Scientist: What surface does this minibinder cover on its target, an orphan protein from Gammaproteobacteria?

Target: MINWPCFFKLEGDDELIYLRSETELMDECQSLIWCDADVIVDSNGQQFTFSLSKTNTFLFQIKGDLLSLEAVTVLIQAHEFSKAEMCLTKIQFKAIDDAIESLSYHK

Starting binder: NPPTPEQVKEMAKYLKKLLVLARKVYEDPSEENVEELKEALEEAQGYGGSPDYNEAIARASNVINAAKNYKLAAKKIVYILGTELRKLQ

Computed backbone of the complex, before any changes:
């Protein structure tokens, strides 16, 4: 069972896409080309791939290892570097769900 | 001031053309297809639409001009421009 919020990571792209819900994933899919190299990371650090059934229902499949808070934090830090010039602040979080939620902020 | 319906229609026209060309680069990242996309991005930039449109075009241009892998760049561009087109509709 996938735990929201999530982020979507395209292969080779440091910018992460915040996904609050399955509805938001459906909306974003209208603008996405995605393949097996791309992954969704949920609020527990579990990685998934997904497909759409013929009835437009998402099928999530577990992929790869469970990510630690440390691993997720590195991804968020890379995202922040891709969006703006380096800031010397240390980006740290208490939990994976807090880290993912930080992507919802507009800059 | 928000864009007029005519301006929205024109911005959507540029974005749709760019999306076709970006998907073409995704399927075949040849030098010819990449150059065609780059030229269309310059034309779209020259139109000078709304701030959100201009930012989307600038982001797409930066992605293709800095790209090391054009297939991956095309995926990013489709996302950027497709998202902007959905906002206009």
């Amino acid at each position: 069972m996938i735990n929201w919020p999530c982020f979507f990571k395209l292969e080779g792209d440091d910018e992460l896409i915040y996904l609050r819900s399955e509805t938001e994933l459906m909306d974003e899919c209208q603008s996405l080309i995605w393949c097996d190299a791309d992954v969704i990371v949920d609020s527990n650090g579990q990685q998934f791939t997904f497909s759409l059934s013929k009835t437009n229902t998402f099928l999530f499949q577990i992929k790869g290892d469970l990510l630690s808070l440390e691993a997720v934090t590195v991804l968020i830090q890379a995202h922040e570097f891709s969006k703006a010039e380096m800031c010397l602040t240390k980006i740290q979080f208490k939990a994976i769900d807090d880290a993912i939620e930080s992507l919802s902020y507009h800059k | 001031n928000p864009p007029t319906p005519e301006q929205v229609k024109e911005m959507a026209k540029y974005l749709k053309k760019l999306l076709v060309l970006a998907r073409k680069v995704y399927e075949d990242p040849s030098e010819e297809n990449v150059e065609e996309l780059k030229e269309a991005l310059e034309e779209a930039q020259g139109y000078g639409g709304s701030p959100d449109y201009n930012e989307a075009i600038a982001r797409a241009s930066n992605v293709i001009n800095a790209a090391k892998n054009y297939k991956l760049a095309a995926k990013k561009i489709v996302y950027i421009l497709g998202t902007e087109l959905r906002k206009l509709q």

Colleague: Mainly through helix 4, it covers a patch where the target's hydrophobic I17, L32 and I33 lie among acidic D13, E15, E28 and D38. All structures and binding outcomes here are computed predictions, not measurements.

Scientist: Round 1 edits the binder: Y to W at position 26, K to Y at 75 and G to L at 82. What happens?

Colleague: It is predicted to bind far worse than the baseline, our best design so far. No reliable pose emerges. Binder Y26, in helix 1, and K75, in helix 4, originally touch target I33; losing K75's salt bridge to target D38 may contribute.

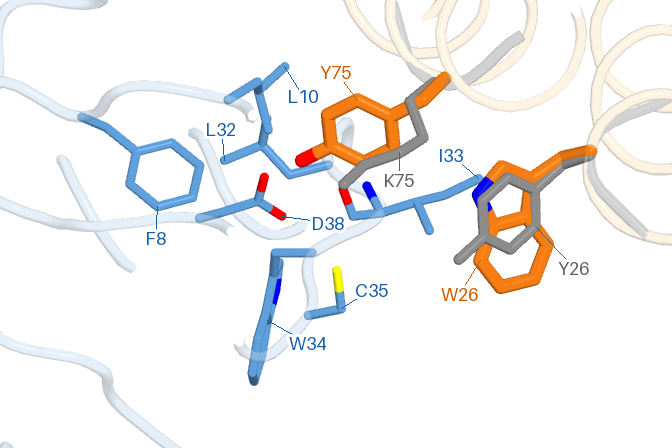
K to Y at 75 and Y to W at 26, overlaid near target I33 and D38, with old side chains gray, new orange and target residues blue. Only one of the repeated predictions is pictured each time, with dashes for its possible hydrogen bonds; the text follows the consensus of the predictions, so the two can differ.

Scientist: Y to I at position 26 and V to L at 78?

Colleague: Predicted binding is much weaker, with placement uncertain. Both original residues rest against target I33, so shape may matter beyond hydrophobicity.

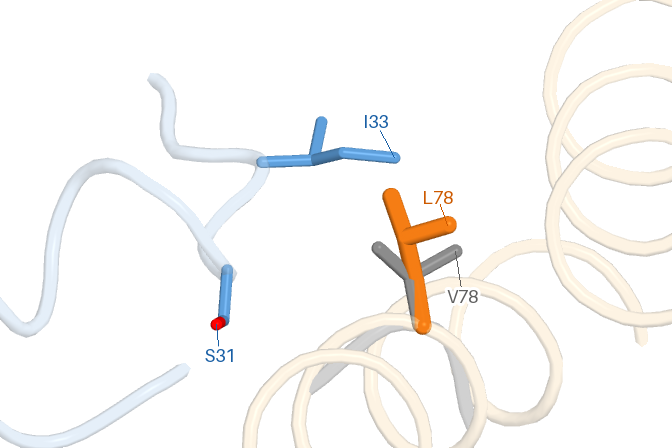
V to L at 78, overlaid near target S31 and I33.

Scientist: Y to K at position 26, R to Y at 59 and T to S at 83?

Colleague: These are predicted to weaken binding greatly, leaving no dependable pose. They remove a ring from target I33 and helix 3's charge partner for target E15; either could matter.

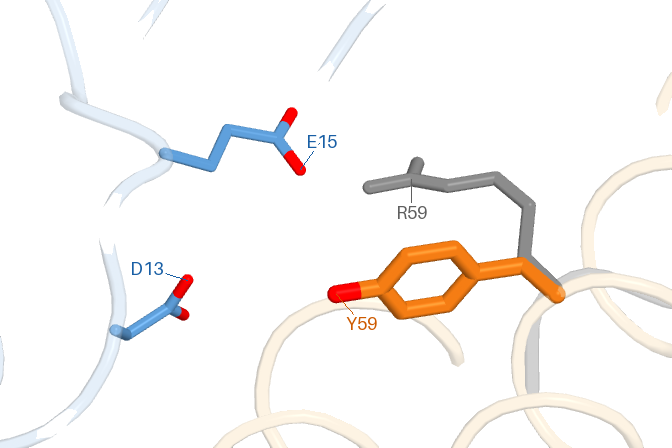
R to Y at 59, overlaid near target D13 and E15.

Scientist: V to M at position 78, Y to W at 79 and G to L at 82?

Colleague: This is predicted to bind far more weakly. Its pose is unresolved, but three larger side chains might crowd the target's S31 to I33 stretch.

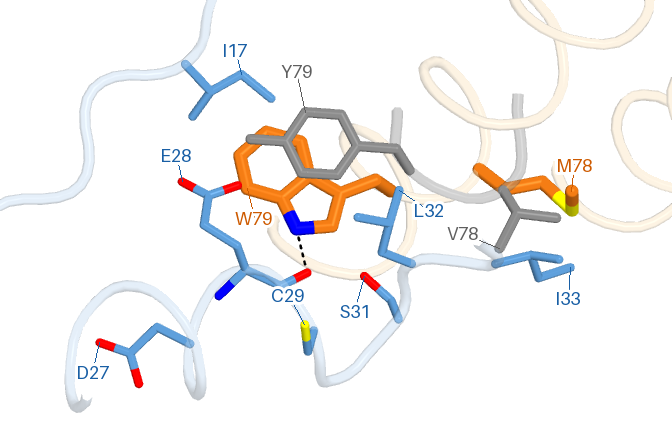
Y to W at 79 and V to M at 78, near target S31, L32 and I33.

Scientist: Y to W at position 26 and Y to F at 79?

Colleague: Predicted binding is weaker. Tryptophan still meets target I33. Phenylalanine keeps target I17 and L32 but loses S31 and, lacking a hydroxyl, the E28 hydrogen bond, a plausible cost.

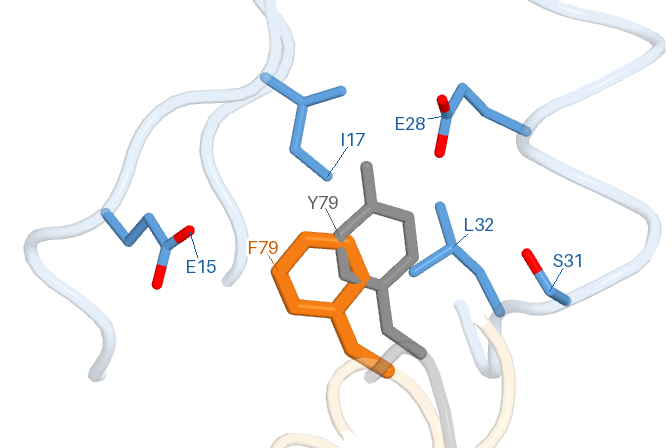
Y to F at 79, near target I17, E28 and L32.

Scientist: L to Q at position 72, K to H at 75 and T to I at 83?

Colleague: The variant is predicted to bind much worse and cannot be placed reliably. Histidine, shorter and mostly neutral, probably cannot replace lysine opposite target D38.

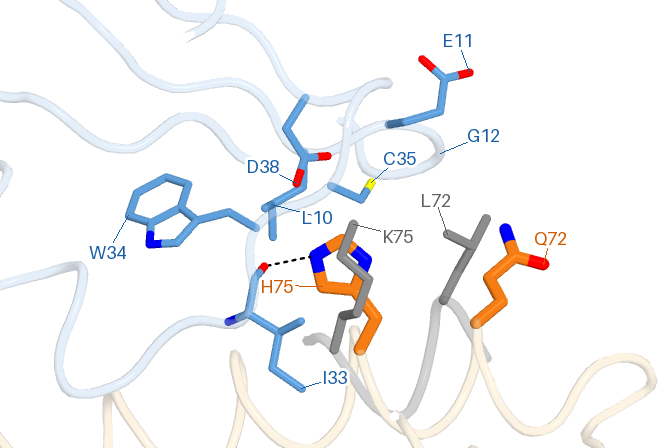
K to H at 75 and L to Q at 72, near target E11 and D38.

Scientist: Y to P at position 26 and Y to D at 79?

Colleague: Predicted binding is far weaker, without a trustworthy pose. Proline may disrupt helix 1, while aspartate would bring negative charge toward target E28.

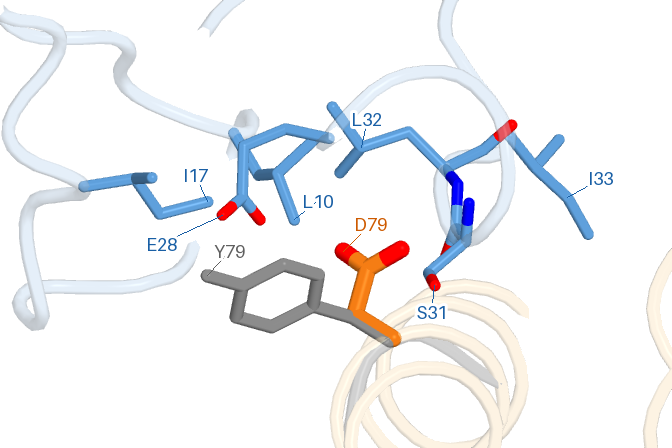
Y to D at 79, overlaid near target I17 and E28.

Scientist: L to F at position 72, K to Y at 75 and R to K at 86?

Colleague: Together they are predicted to weaken binding sharply, and placement is unclear. In helix 4, binder R86 engages target D27, E28, Q30 and S31, a network lysine may not sustain.

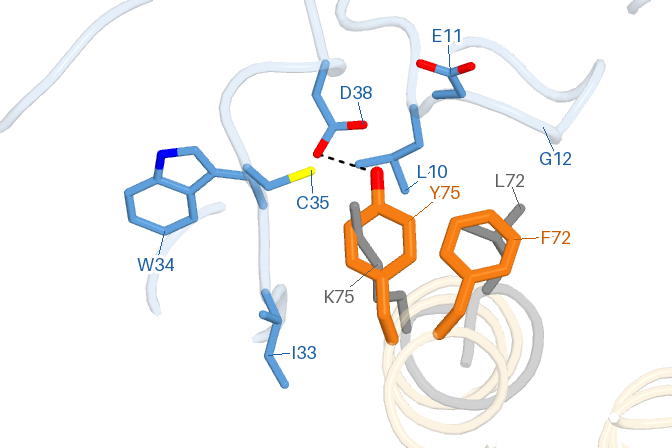
K to Y at 75 and L to F at 72, near target E11 and D38.

Scientist: L to V at position 72 and V to L at 78?

Colleague: This is predicted to bind far worse. Position 72 trades target E11 for G12, while 78 keeps I33. Binder Y79 loses its backbone hydrogen bond to target S31, suggesting altered seating.

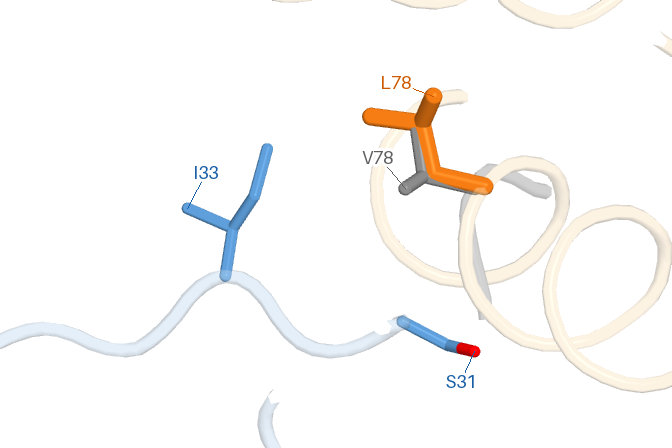
V to L at 78, near target S31 and I33.

Scientist: K to W at position 75 and R to H at 86?

Colleague: Predicted binding is much weaker, with no settled pose. Removing the charge partners of target D38 and E28 is a likely reason.

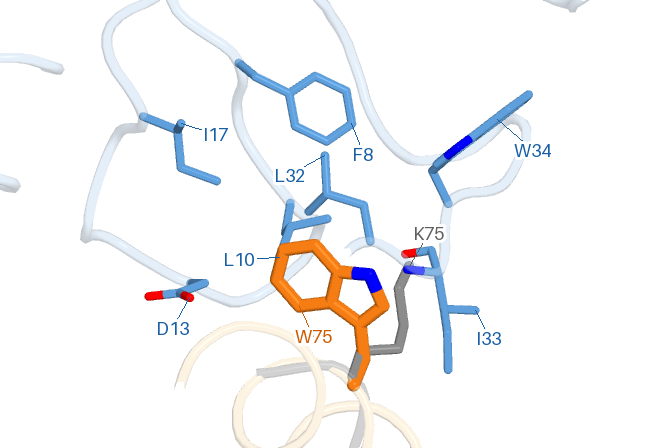
K to W at 75, overlaid near target L10 and I33.

Scientist: E to D at position 55 and Y to H at 79?

Colleague: This is predicted to bind better and becomes the baseline. Histidine keeps target I17 and L32, adds L10 and E15, and hydrogen-bonds to D13 instead of E28 and S31. Binder T83 also loses its bond to target S31. The smaller polar ring may suit this partly acidic hollow, though binder D55, in helix 3 without lasting contact, could contribute.

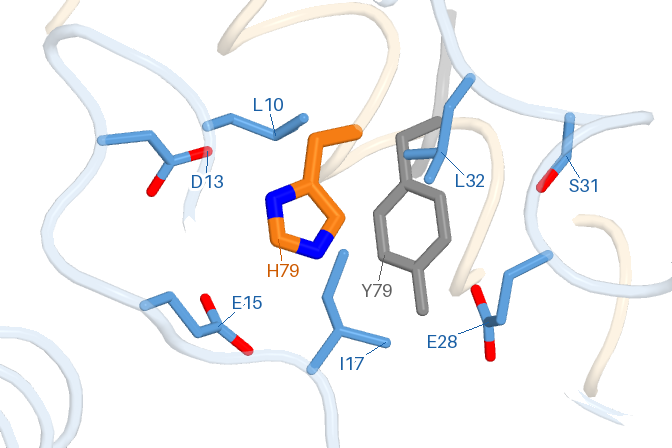
Y to H at 79, near target L10, D13 and E15.

Scientist: K to E at position 75 and H to G at 79?

Colleague: The pair is predicted to weaken binding greatly, leaving the pose undetermined. Glutamate probably repels target D38, and glycine would leave the hollow empty.

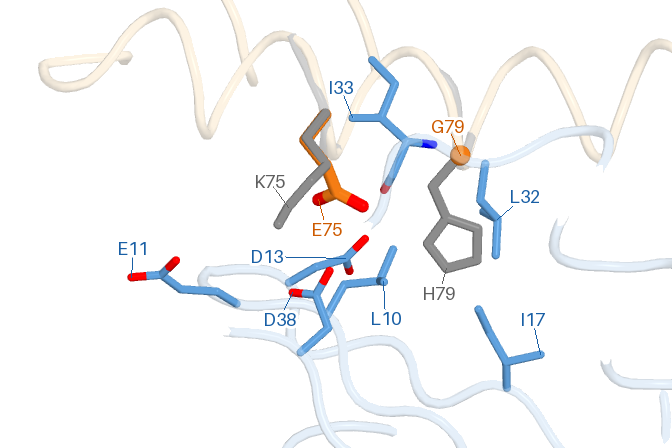
K to E at 75 and H to G at 79, overlaid near target D13 and D38.

Scientist: L to A at position 18, E to K at 35 and R to W at 59?

Colleague: Predicted binding is stronger, so all three carry forward. Position 59 exchanges its salt bridge to target E15 for packing against E85, M86 and T89, and binder D55 now pairs with target K90. The broad ring plausibly extends the interface onto this helical patch. The other edits, in helices 1 and 2, make no persistent contact.

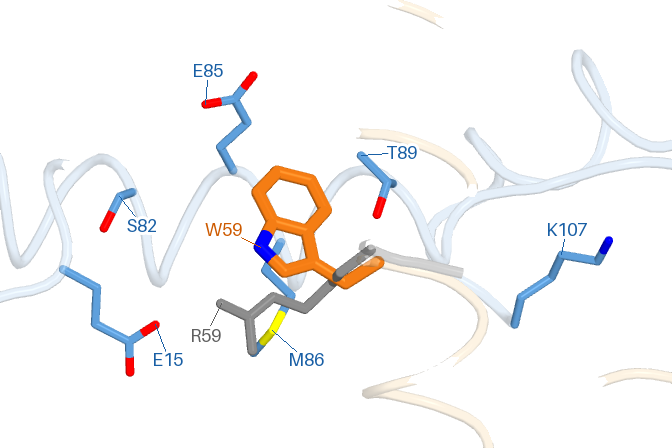
R to W at 59, near target E85, M86 and T89.

Scientist: G to A at position 46 and E to L at 84?

Colleague: This is predicted to bind more weakly. Neither site, in helices 2 and 4, steadily touches the target. Binder K76 gains salt bridges, but W59 loses target E85 and T89, and H79 loses target L10, suggesting an indirect effect.

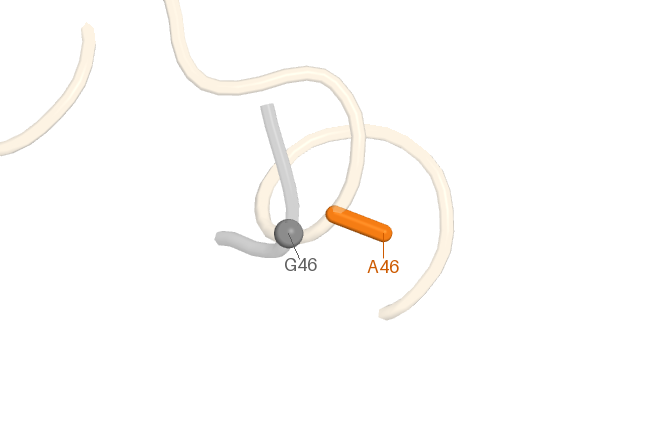
G to A at 46, with no target residue nearby.

Scientist: Q to E at position 7, again with G to A at 46 and E to L at 84?

Colleague: Predicted binding is far weaker. Binder R86 loses packing against target D27 and E28. Compared with the previous round, the helix 1 edit appears to add harm, which its lack of contacts leaves unexplained.

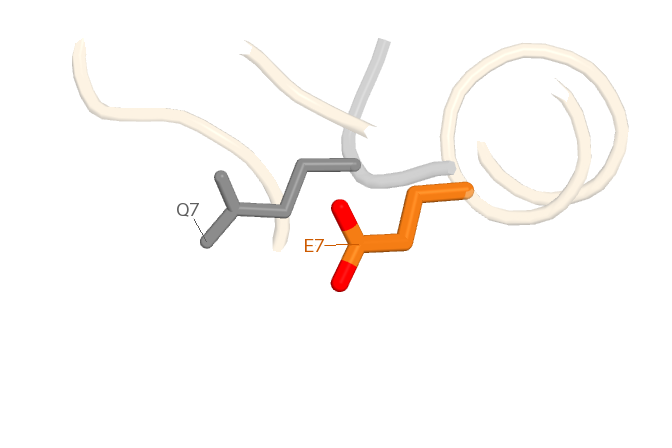
Q to E at 7, with no target residue nearby.

Scientist: L to F at position 37, N to D at 69 and H to Y at 79?

Colleague: It is predicted to bind much worse. Tyrosine returns to target E28 and S31, abandoning D13; the pose shifts and binder D55 loses target K90. The accompanying helix 2 and loop edits lack stable contacts but may share responsibility.

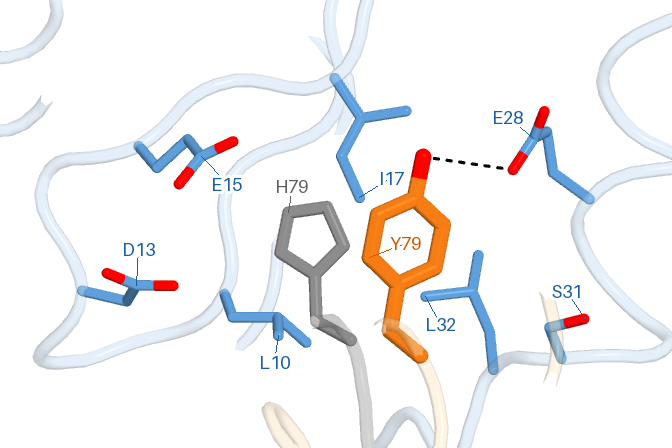
H to Y at 79, near target D13, E28 and S31.

Scientist: A to F at position 58, W to R at 59 and H to Y at 79?

Colleague: These are predicted to weaken binding substantially. Phenylalanine reaches target T89 and K90, and several starting contacts return. That apparently cannot offset losing tryptophan's packing and histidine's bond to target D13.

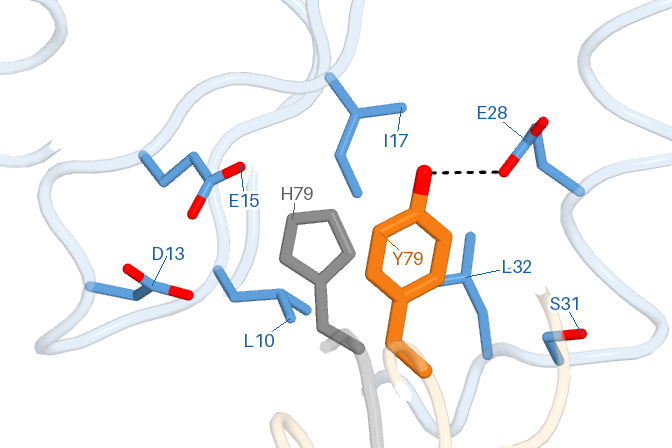
H to Y at 79, near target D13, I17 and E28.

Scientist: K to A at position 75, K to D at 76 and R to F at 86?

Colleague: Predicted binding is far weaker. Salt bridges to target D38 and E28 vanish, as does position 76's contact with D13. In a different pose, phenylalanine meets target D36, A37 and K63. Positive charge probably helps orient helix 4.

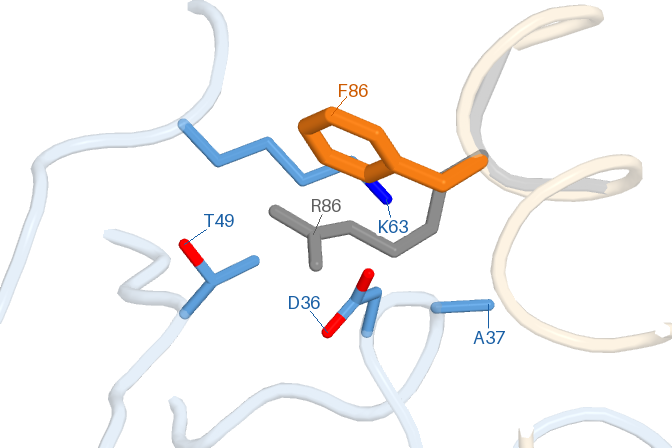
R to F at 86, near target D36, A37 and K63, with the old binder overlaid on the new pose.

Scientist: N to V at position 62, A to E at 66 and K to E at 87?

Colleague: This is predicted to bind more tightly and becomes the baseline. In helix 3, valine keeps asparagine's packing against target T89 without its hydrogen bond; neither glutamate makes lasting contact. Binder R86 trades packing for a hydrogen bond to target S31. These contacts don't clearly explain the gain.

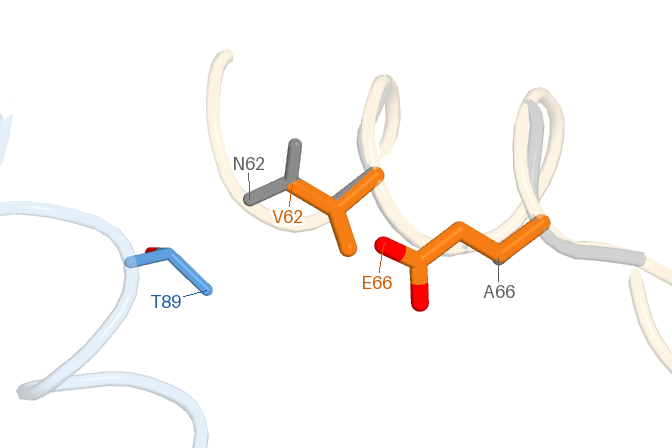
N to V at 62 and A to E at 66, with target T89.

Scientist: Which design is best overall?

Colleague: That one, combining rounds 11, 13 and 19. It is predicted to bind far better than the start.

Final binder: NPPTPEQVKEMAKYLKKALVLARKVYEDPSEENVKELKEALEEAQGYGGSPDYNDAIAWASVVINEAKNYKLAAKKIVHILGTELRELQ

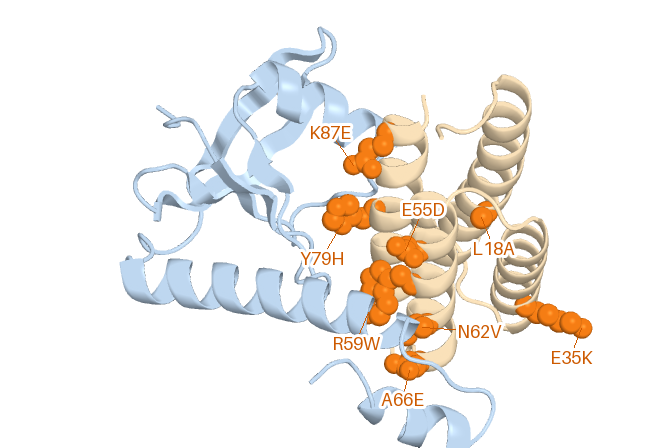
The final complex, with target pale blue, binder pale orange and side chains differing from the start as orange spheres.

Scientist: What does this target want from a binder?

Colleague: The predictions favor histidine at 79, among target L10, I17 and L32 and bonded to D13, flanked by positive binder K75 and R86 facing target D38 and E28. Binder Y26 and compact V78 cover target I33. On helix 3, they favor aromatic W59 and small, hydrophobic V62 against target T89, with acidic D55 opposite target K90. They disfavor stripping helix 4's positive charges, enlarging 78 or 82, or replacing Y26. Because the edits come in groups, these preferences for single positions remain inferences.